Q: What chemical problem does this site pose for a binder?

A: The target, a Rieske domain-containing protein from a Candidatus Rokubacteria bacterium, presents a patch of loops, strands and short helices where aromatic rings lie among charged side chains and exposed backbone. A binder must cover the rings while satisfying the polar groups around them. All structures and binding effects here are computed predictions, not measurements.

Q: The binder is a nanobody, and both chains are numbered sequentially, with no antibody scheme.

Target: MEFVPIARLEEIPAGEARLFERHGVRALLTRVGDTVFALQARCPHRGCDWNGATLDGEILACPRCRFRYSARTGLNPLTTACHVNQSTAEYHYRNFPEGRAELYDVRVDAETVTVATAPRPFRKVVV

Starting nanobody: QVQLVESGGGLVQAGGSLRLSCAASGSDFRIFITGWYRQAPGKQRELVAVITDLGRTEYADSVEGRSTISSDNAKNTVYLQLSSLKPEDTAVYYCNALVMLLGRGGGQGDYWGQGTQVTVSS

Predicted structure:
């Protein structure tokens, strides 16, 4: 897996989400305490640019449609790990592309934030 | 607050048709996806069909080809048309929706209706 430097840690204030574009990768970087998460740059719902996305804890909110995603998982925080859950919310988040934000693997070394050049694979939940 | 209310259930002969409605009401909300579920006595609740606010649909294998899910966004209502009904379609049918509340203190939540009984006689 190839990783590229995309930001310095100081460029991402704690509790904020910011867009970066470097070396052909455009990603939304979020900082939750000392942990950095990297997500796709556009909202999965209708493709709006996530410039201006808000972060509350680890919950990212789209500035346009207000749909929420966990910066840690890419899924709505109502989603459970239980595969027998039959709620429409869990079905949406696991089975439709607009229900999940893609994540990039992140490394932080000596204040340099690097991200994978390809997102983590998405795996559809079999109902 | 958002409230979902199902209607259109009843007794129908095998081979017949029904249209179920799921009407959403409340203040200042947006629905992202609505699903129809059913639960027969002694069985787990199962998905029947879903429709997203982008118009995407999916159907359970058990009703594929015999059902159509659609929406009327002006009325905040989702319909499930069932045809060629069989006795094994007998169940309580529920709608469930992922809703975003847009007002102060808003958030996402799952909402369920109370259900509507469908009974298919032989």
């Amino acid at each position: 897996m190839e990783f590229v430097p995309i930001a310095r840690l100081e460029e991402i204030p704690a509790g904020e989400a910011r867009l970066f574009e470097r070396h052909g990768v455009r990603a939304l970087l979020t900082r939750v305490g000392d942990t950095v998460f990297a997500l796709q740059a556009r909202c999965p719902h209708r493709g709006c640019d996530w410039n201006g996305a808000t972060l509350d804890g680890e919950i990212l909110a789209c500035p346009r449609c207000r749909f929420r995603y966990s910066a840690r998982t890419g899924l709505n925080p109502l989603t459970t790990a239980c595969h027998v859950n039959q709620s429409t919310a869990e079905y949406h988040y696991r089975n439709f592309p607009e229900g999940r934000a893609e994540l990039y693997d992140v490394r932080v070394d000596a204040e340099t934030v690097t991200v994978a050049t390809a997102p983590r694979p998405f795996r559809k939940v079999v109902v | 607050q958002v409230q979902l209310v199902e209607s259109g259930g009843g007794l129908v002969q095998a081979g017949g048709s029904l249209r179920l409605s799921c009407a959403a009401s409340g203040s200042d909300f947006r629905i992202f996806i609505t699903g129809w579920y059913r639960q027969a006595p002694g069985k787990q609740r199962e998905l029947v069909a879903v429709i997203t606010d982008l118009g995407r649909t999916e159907y359970a294998d058990s009703v594929e080809g015999r059902s159509t899910i659609s929406s009327d966004n002006a009325k905040n209502t989702v319909y499930l048309q069932l045809s060629s009904l069989k006795p094994e379609d007998t169940a309580v049918y529920y709608c469930n929706a992922l809703v975003m509340l847009l007002g102060r203190g808003g958030g996402q939540g799952d909402y369920w209706g109370q259900g509507t009984q469908v009974t298919v006689s032989s």

What do the mutations L54F and G107W do?

A: L54, in CDR2, rests against target H45, R46 and E98, while G107, in CDR3, grazes target R68. The variant is a poorer predicted binder, with no reliable placement on the target. Either ring might crowd its surroundings.

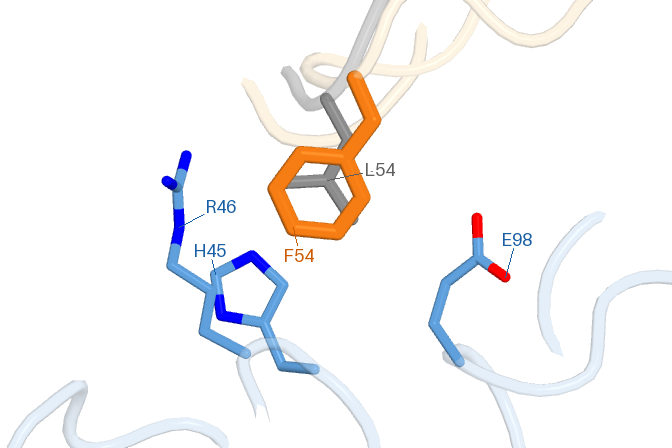
L54F beside target H45, R46 and E98, with the old side chain gray, the new one orange and target residues blue. These views use one predicted model apiece and draw its polar contacts as dashes; some don't hold up in repeat predictions, and the text doesn't count them.

Q: How about D53Q with M100Y?

A: CDR2's D53 hydrogen-bonds to target H45 and forms a salt bridge with R46; CDR3's M100 lies against target R66 and R68. The pair is expected to hurt, and no dependable complex emerges. Lost charge or added bulk could be responsible.

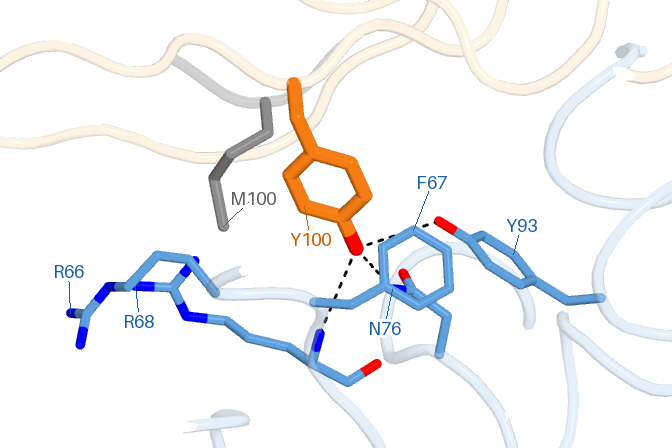
M100Y with target R66, F67, R68, N76 and Y93.

Q: And G35T with G106E?

A: G35, in CDR1, just reaches target T88, and the backbone of G106, in CDR3, hydrogen-bonds to target R68. By the model, this variant is less likely to bind. Its position is uncertain; perhaps one of these glycines leaves room or allows a bend that a larger residue cannot.

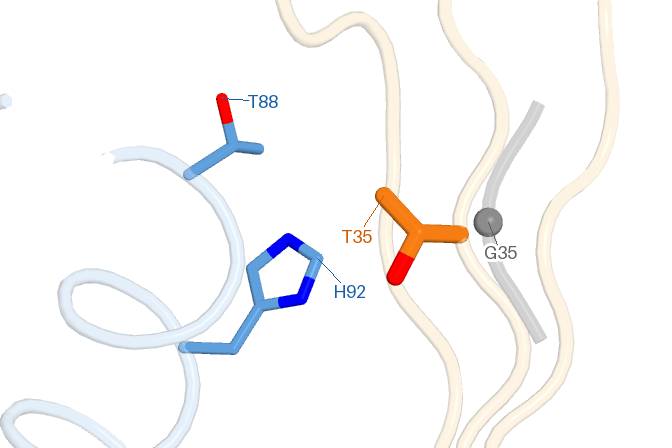
G35T near target T88 and H92.

Q: What follows from R104P and D110E, both in CDR3?

A: R104 has no lasting contact, and D110 hydrogen-bonds to target S87. Together the mutations are expected to help, and both enter the parent sequence. E110 keeps that bond, lies against target S87 and A89, and adds hydrogen bonds to the backbone of T88 and A89. Its extra methylene plausibly brings the carboxylate within reach of the helix backbone. P104 makes no steady contact either, but might contribute by stiffening the loop.

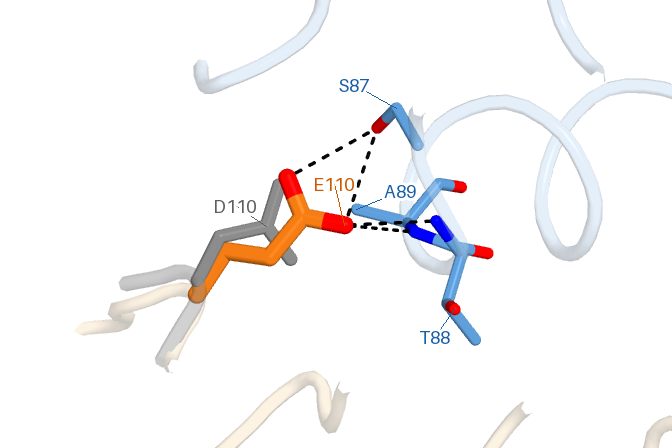
D110E beside target S87, T88 and A89.

Q: What about D53N with G109E?

A: D53 engages target H45 and R46, while G109, in CDR3, brushes target L78. This is a much poorer predicted binder, lacking a credible pose. Asparagine keeps aspartate's size but loses its charge, and glutamate puts a charge near a hydrophobic residue; either might be costly.

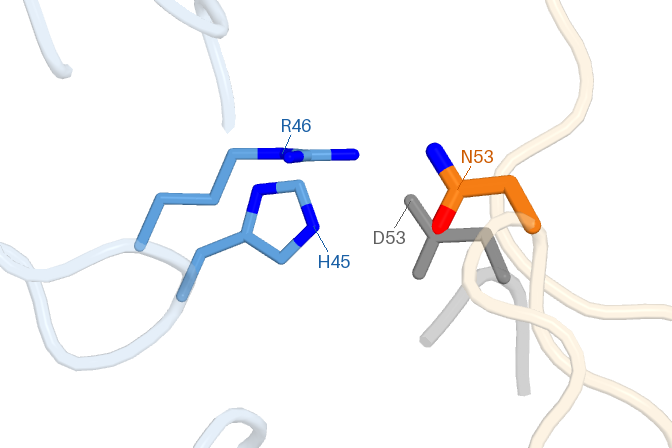
D53N beside target H45 and R46.

Q: Suppose F32K accompanies L54M?

A: F32, in CDR1, nestles against target H45 and F67, and L54 meets H45 from CDR2. The model makes binding far less likely and cannot place the nanobody with confidence. Lysine probably replaces a ring poorly on this aromatic, arginine-flanked surface, though methionine may share the blame.

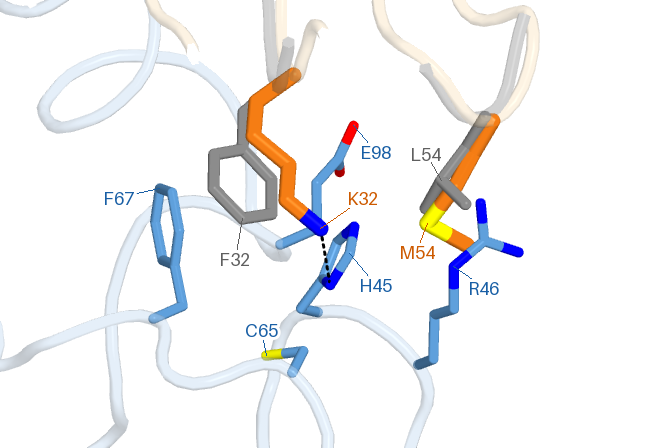
F32K and L54M with target H45, R46, C65, F67 and E98.

Q: How do R30G and D53S fare?

A: R30, in CDR1, lightly touches target C65, and D53 has its bonds to target H45 and R46. These mutations are expected to hurt. G30 makes no steady contact, S53 only skims H45 and R46, and the nanobody shifts, gaining some contacts while its I33 contact and a Y37 hydrogen bond with target T88 disappear. This suggests that D53, perhaps with R30, helps hold the orientation.

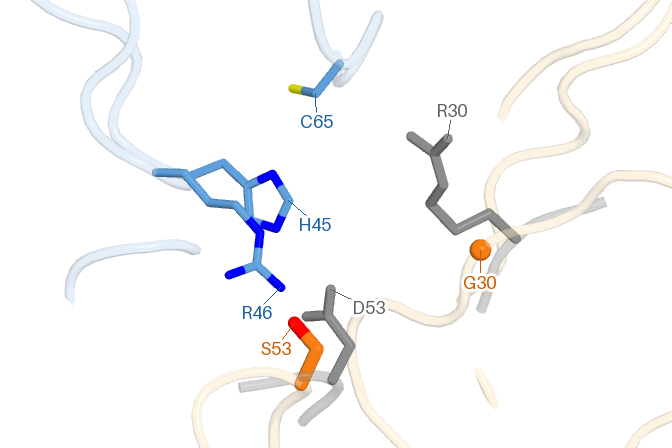
D53S and R30G near target H45, R46 and C65.

Q: And D53S with R56D?

A: D53 pairs with target R46, while R56, also in CDR2, lies on target F96 and forms a salt bridge with E98. Binding becomes much less likely, by the model, with no trustworthy pose. Both ion pairs are removed, and D56 would probably repel target E98.

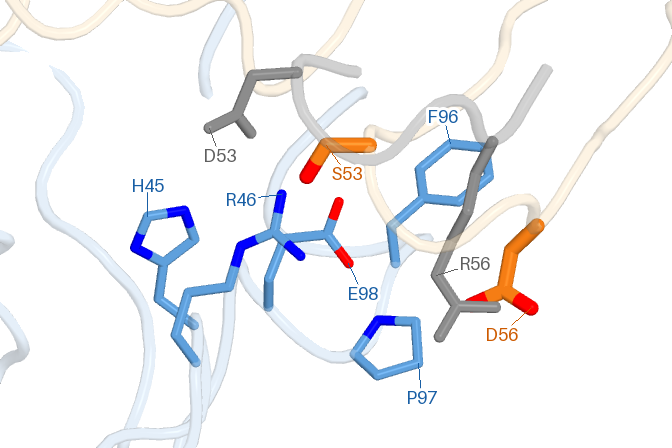
R56D and D53S with target H45, R46, F96, P97 and E98.

Q: What happens with L54Y and E58D?

A: L54 sits against target H45, R46 and E98. E58, in CDR2, hydrogen-bonds to target Y91, touches F96 and forms a salt bridge with K124. The result is a poorer predicted binder. Without a settled pose, excess bulk at 54 and shorter reach at 58 are both possible causes.

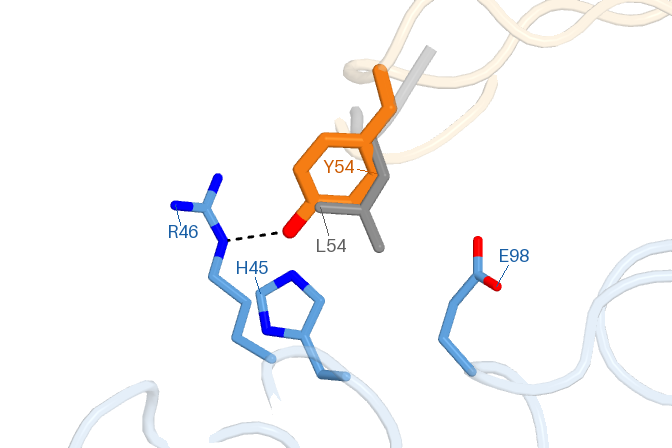
L54Y beside target H45, R46 and E98.

Q: What about M100G and L101G?

A: In CDR3, M100 leans on target R66 and R68, and L101 has no persistent contact. The variant is a better predicted binder and becomes the parent sequence. G100 only grazes target R68, but the G101 backbone now hydrogen-bonds to it. Glycine's flexibility may let the loop turn its backbone toward the arginine, apparently outweighing losses such as binder Q108's hydrogen bond to target N76.

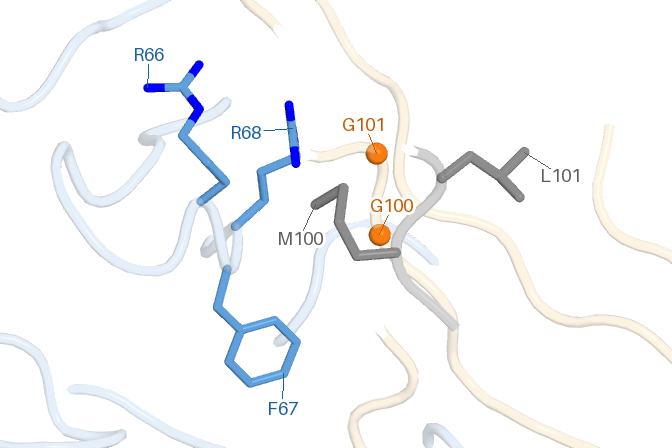
M100G and L101G near target R66, F67 and R68.

Q: And E58D paired with G109A?

A: Here E58 hydrogen-bonds to target Y91 and lies against Y91 and F96; G109 is at the edge of target L78. By the model, the variant is more likely to bind, so both mutations carry forward. D58 keeps the Y91 interactions but leaves F96, and A109 still only brushes L78. The contacts do not explain the gain. It does suggest that L54Y was the liability in the earlier pairing with E58D, although the parent sequence differed.

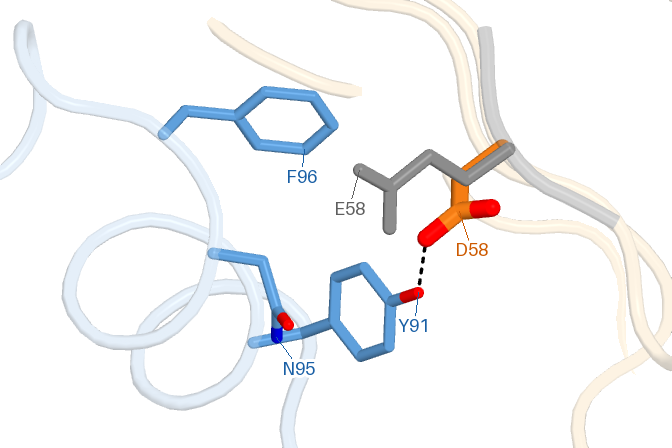
E58D with target Y91, N95 and F96.

Q: What do D58N and G101F do?

A: D58 hydrogen-bonds to target Y91, and the G101 backbone to target R68. The combination is expected to hurt. N58 retains its bond and also touches target F96, and binder D53 regains a salt bridge to target R46 that had lapsed. F101, however, scarcely meets R68. Its lost backbone bond is a plausible cause, though the lost charge at 58 may matter too.

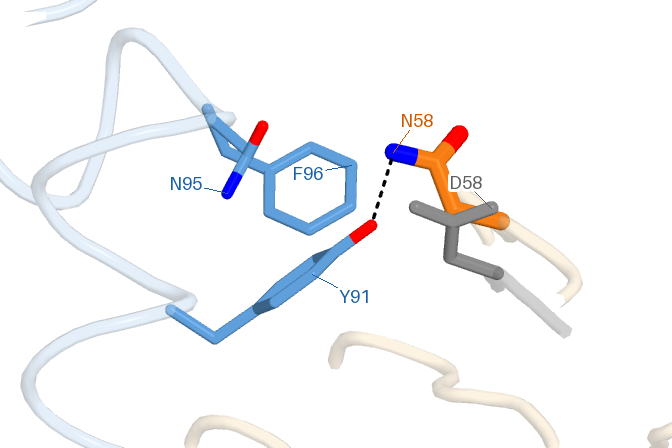
D58N with target Y91, N95 and F96.

Q: How about L54D with E110L?

A: L54 covers parts of target H45, R46 and E98, while E110 hydrogen-bonds to the backbone of target T88 and A89. This variant is a far poorer predicted binder, with no convincing arrangement. Leucine's side chain cannot make those bonds, and D54 would bring negative charge near target E98, so both are suspects.

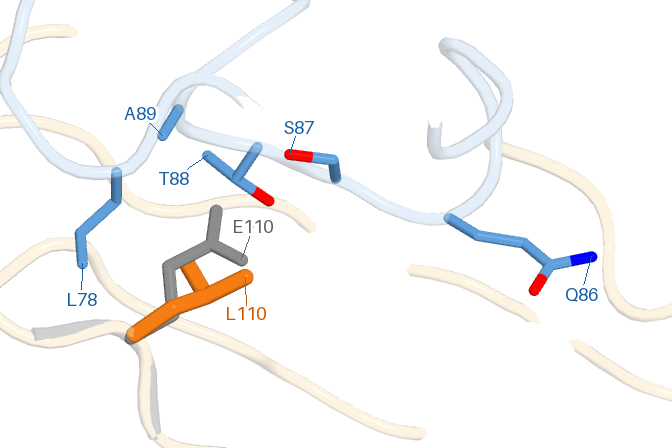
E110L near target L78, Q86, S87, T88 and A89, with the variant laid onto the parent sequence's pose.

Q: And T57K with D58L?

A: T57, in CDR2, makes glancing contact with target F96, and D58 bonds to target Y91. The model rates binding as less likely. K57 remains peripheral, while L58 leaves Y91 for target N95. Binder V50 also loses Y91, and binder N96 loses a bond to the target T88 backbone, despite polar gains elsewhere. A hydrogen-bonding group at 58 probably helps seat the nanobody.

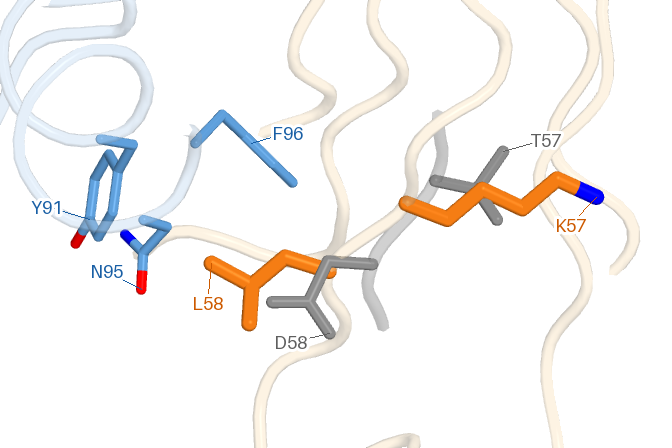
D58L and T57K near target Y91, N95 and F96.

Q: What comes of F32N with L54Y?

A: F32 contacts target H45 and F67, and L54 also flanks H45. The pair is expected to hurt badly, leaving no well-defined complex. As with F32K and L54M, both hydrophobic contacts around that histidine change together, so their separate importance is unresolved.

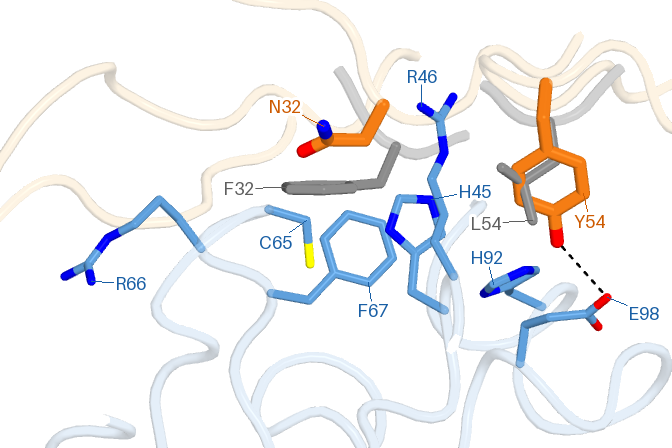
L54Y and F32N with target H45, R46, C65, R66, F67, H92 and E98.

Q: And R56G with T57I?

A: R56 lies across target F96 and pairs with E98, whereas T57 just skims F96. Predicted binding is about unchanged, and the parent sequence stays. Both new residues touch F96 only lightly. The salt bridge thus seems dispensable, unless isoleucine compensates in a way the contacts do not show.

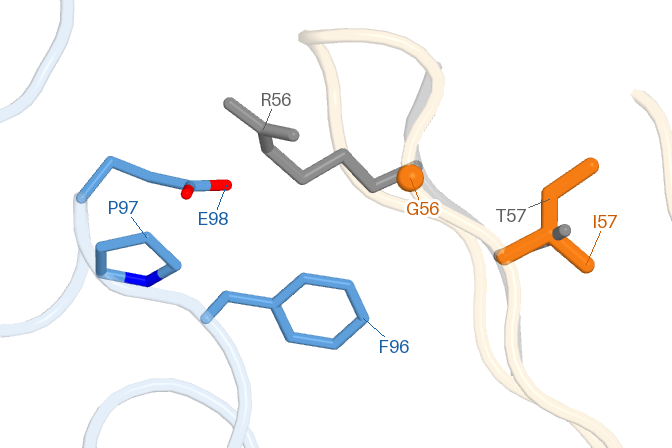
R56G and T57I near target F96, P97 and E98.

Q: Which design is best overall?

A: The one carrying E58D, M100G, L101G, R104P, G109A and D110E. It is a far better predicted binder than the start, with a moderately confident modelled interface.

Final nanobody: QVQLVESGGGLVQAGGSLRLSCAASGSDFRIFITGWYRQAPGKQRELVAVITDLGRTDYADSVEGRSTISSDNAKNTVYLQLSSLKPEDTAVYYCNALVGGLGPGGGQAEYWGQGTQVTVSS

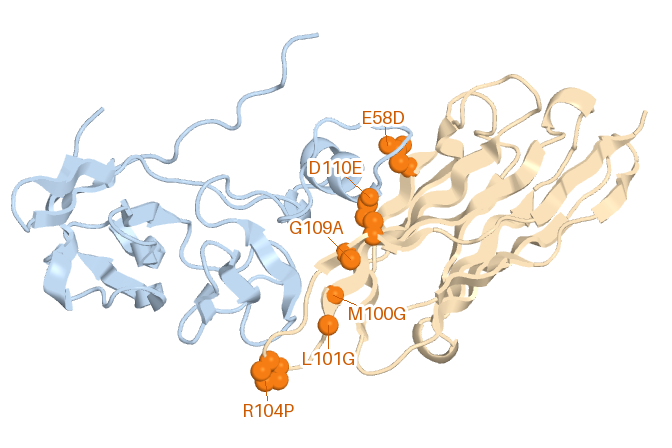
The final complex, with the target pale blue, the binder pale orange and side chains that differ from the start as orange spheres.

Q: What does this target want from a binder?

A: Mutations came in pairs, so individual preferences are inferences. The predictions favor glutamate at binder 110, reaching the target T88 and A89 backbone, and a short acid at 58, bonding to target Y91. They favor a glycine-rich CDR3, where the backbone at 101, 106 and 107 bonds to target R68. Around target H45, they favor keeping F32, D53 and L54, since every variant altering one is a poorer predicted binder.

The untested binder residues I33, L47, V50 and L98 supply hydrophobic cover for target F67, Y91, H92 and F96. Binder Y37 and N96 hydrogen-bond to target T88, and binder Q108 to the target R68 backbone.

Binder 56 and 57 appear more tolerant, although an acid at 56 may clash with target E98. The predictions argue against rings at 54, polar replacements for F32, bulk at the CDR3 glycines that meet the target, and leucine in place of the acids at 58 and 110.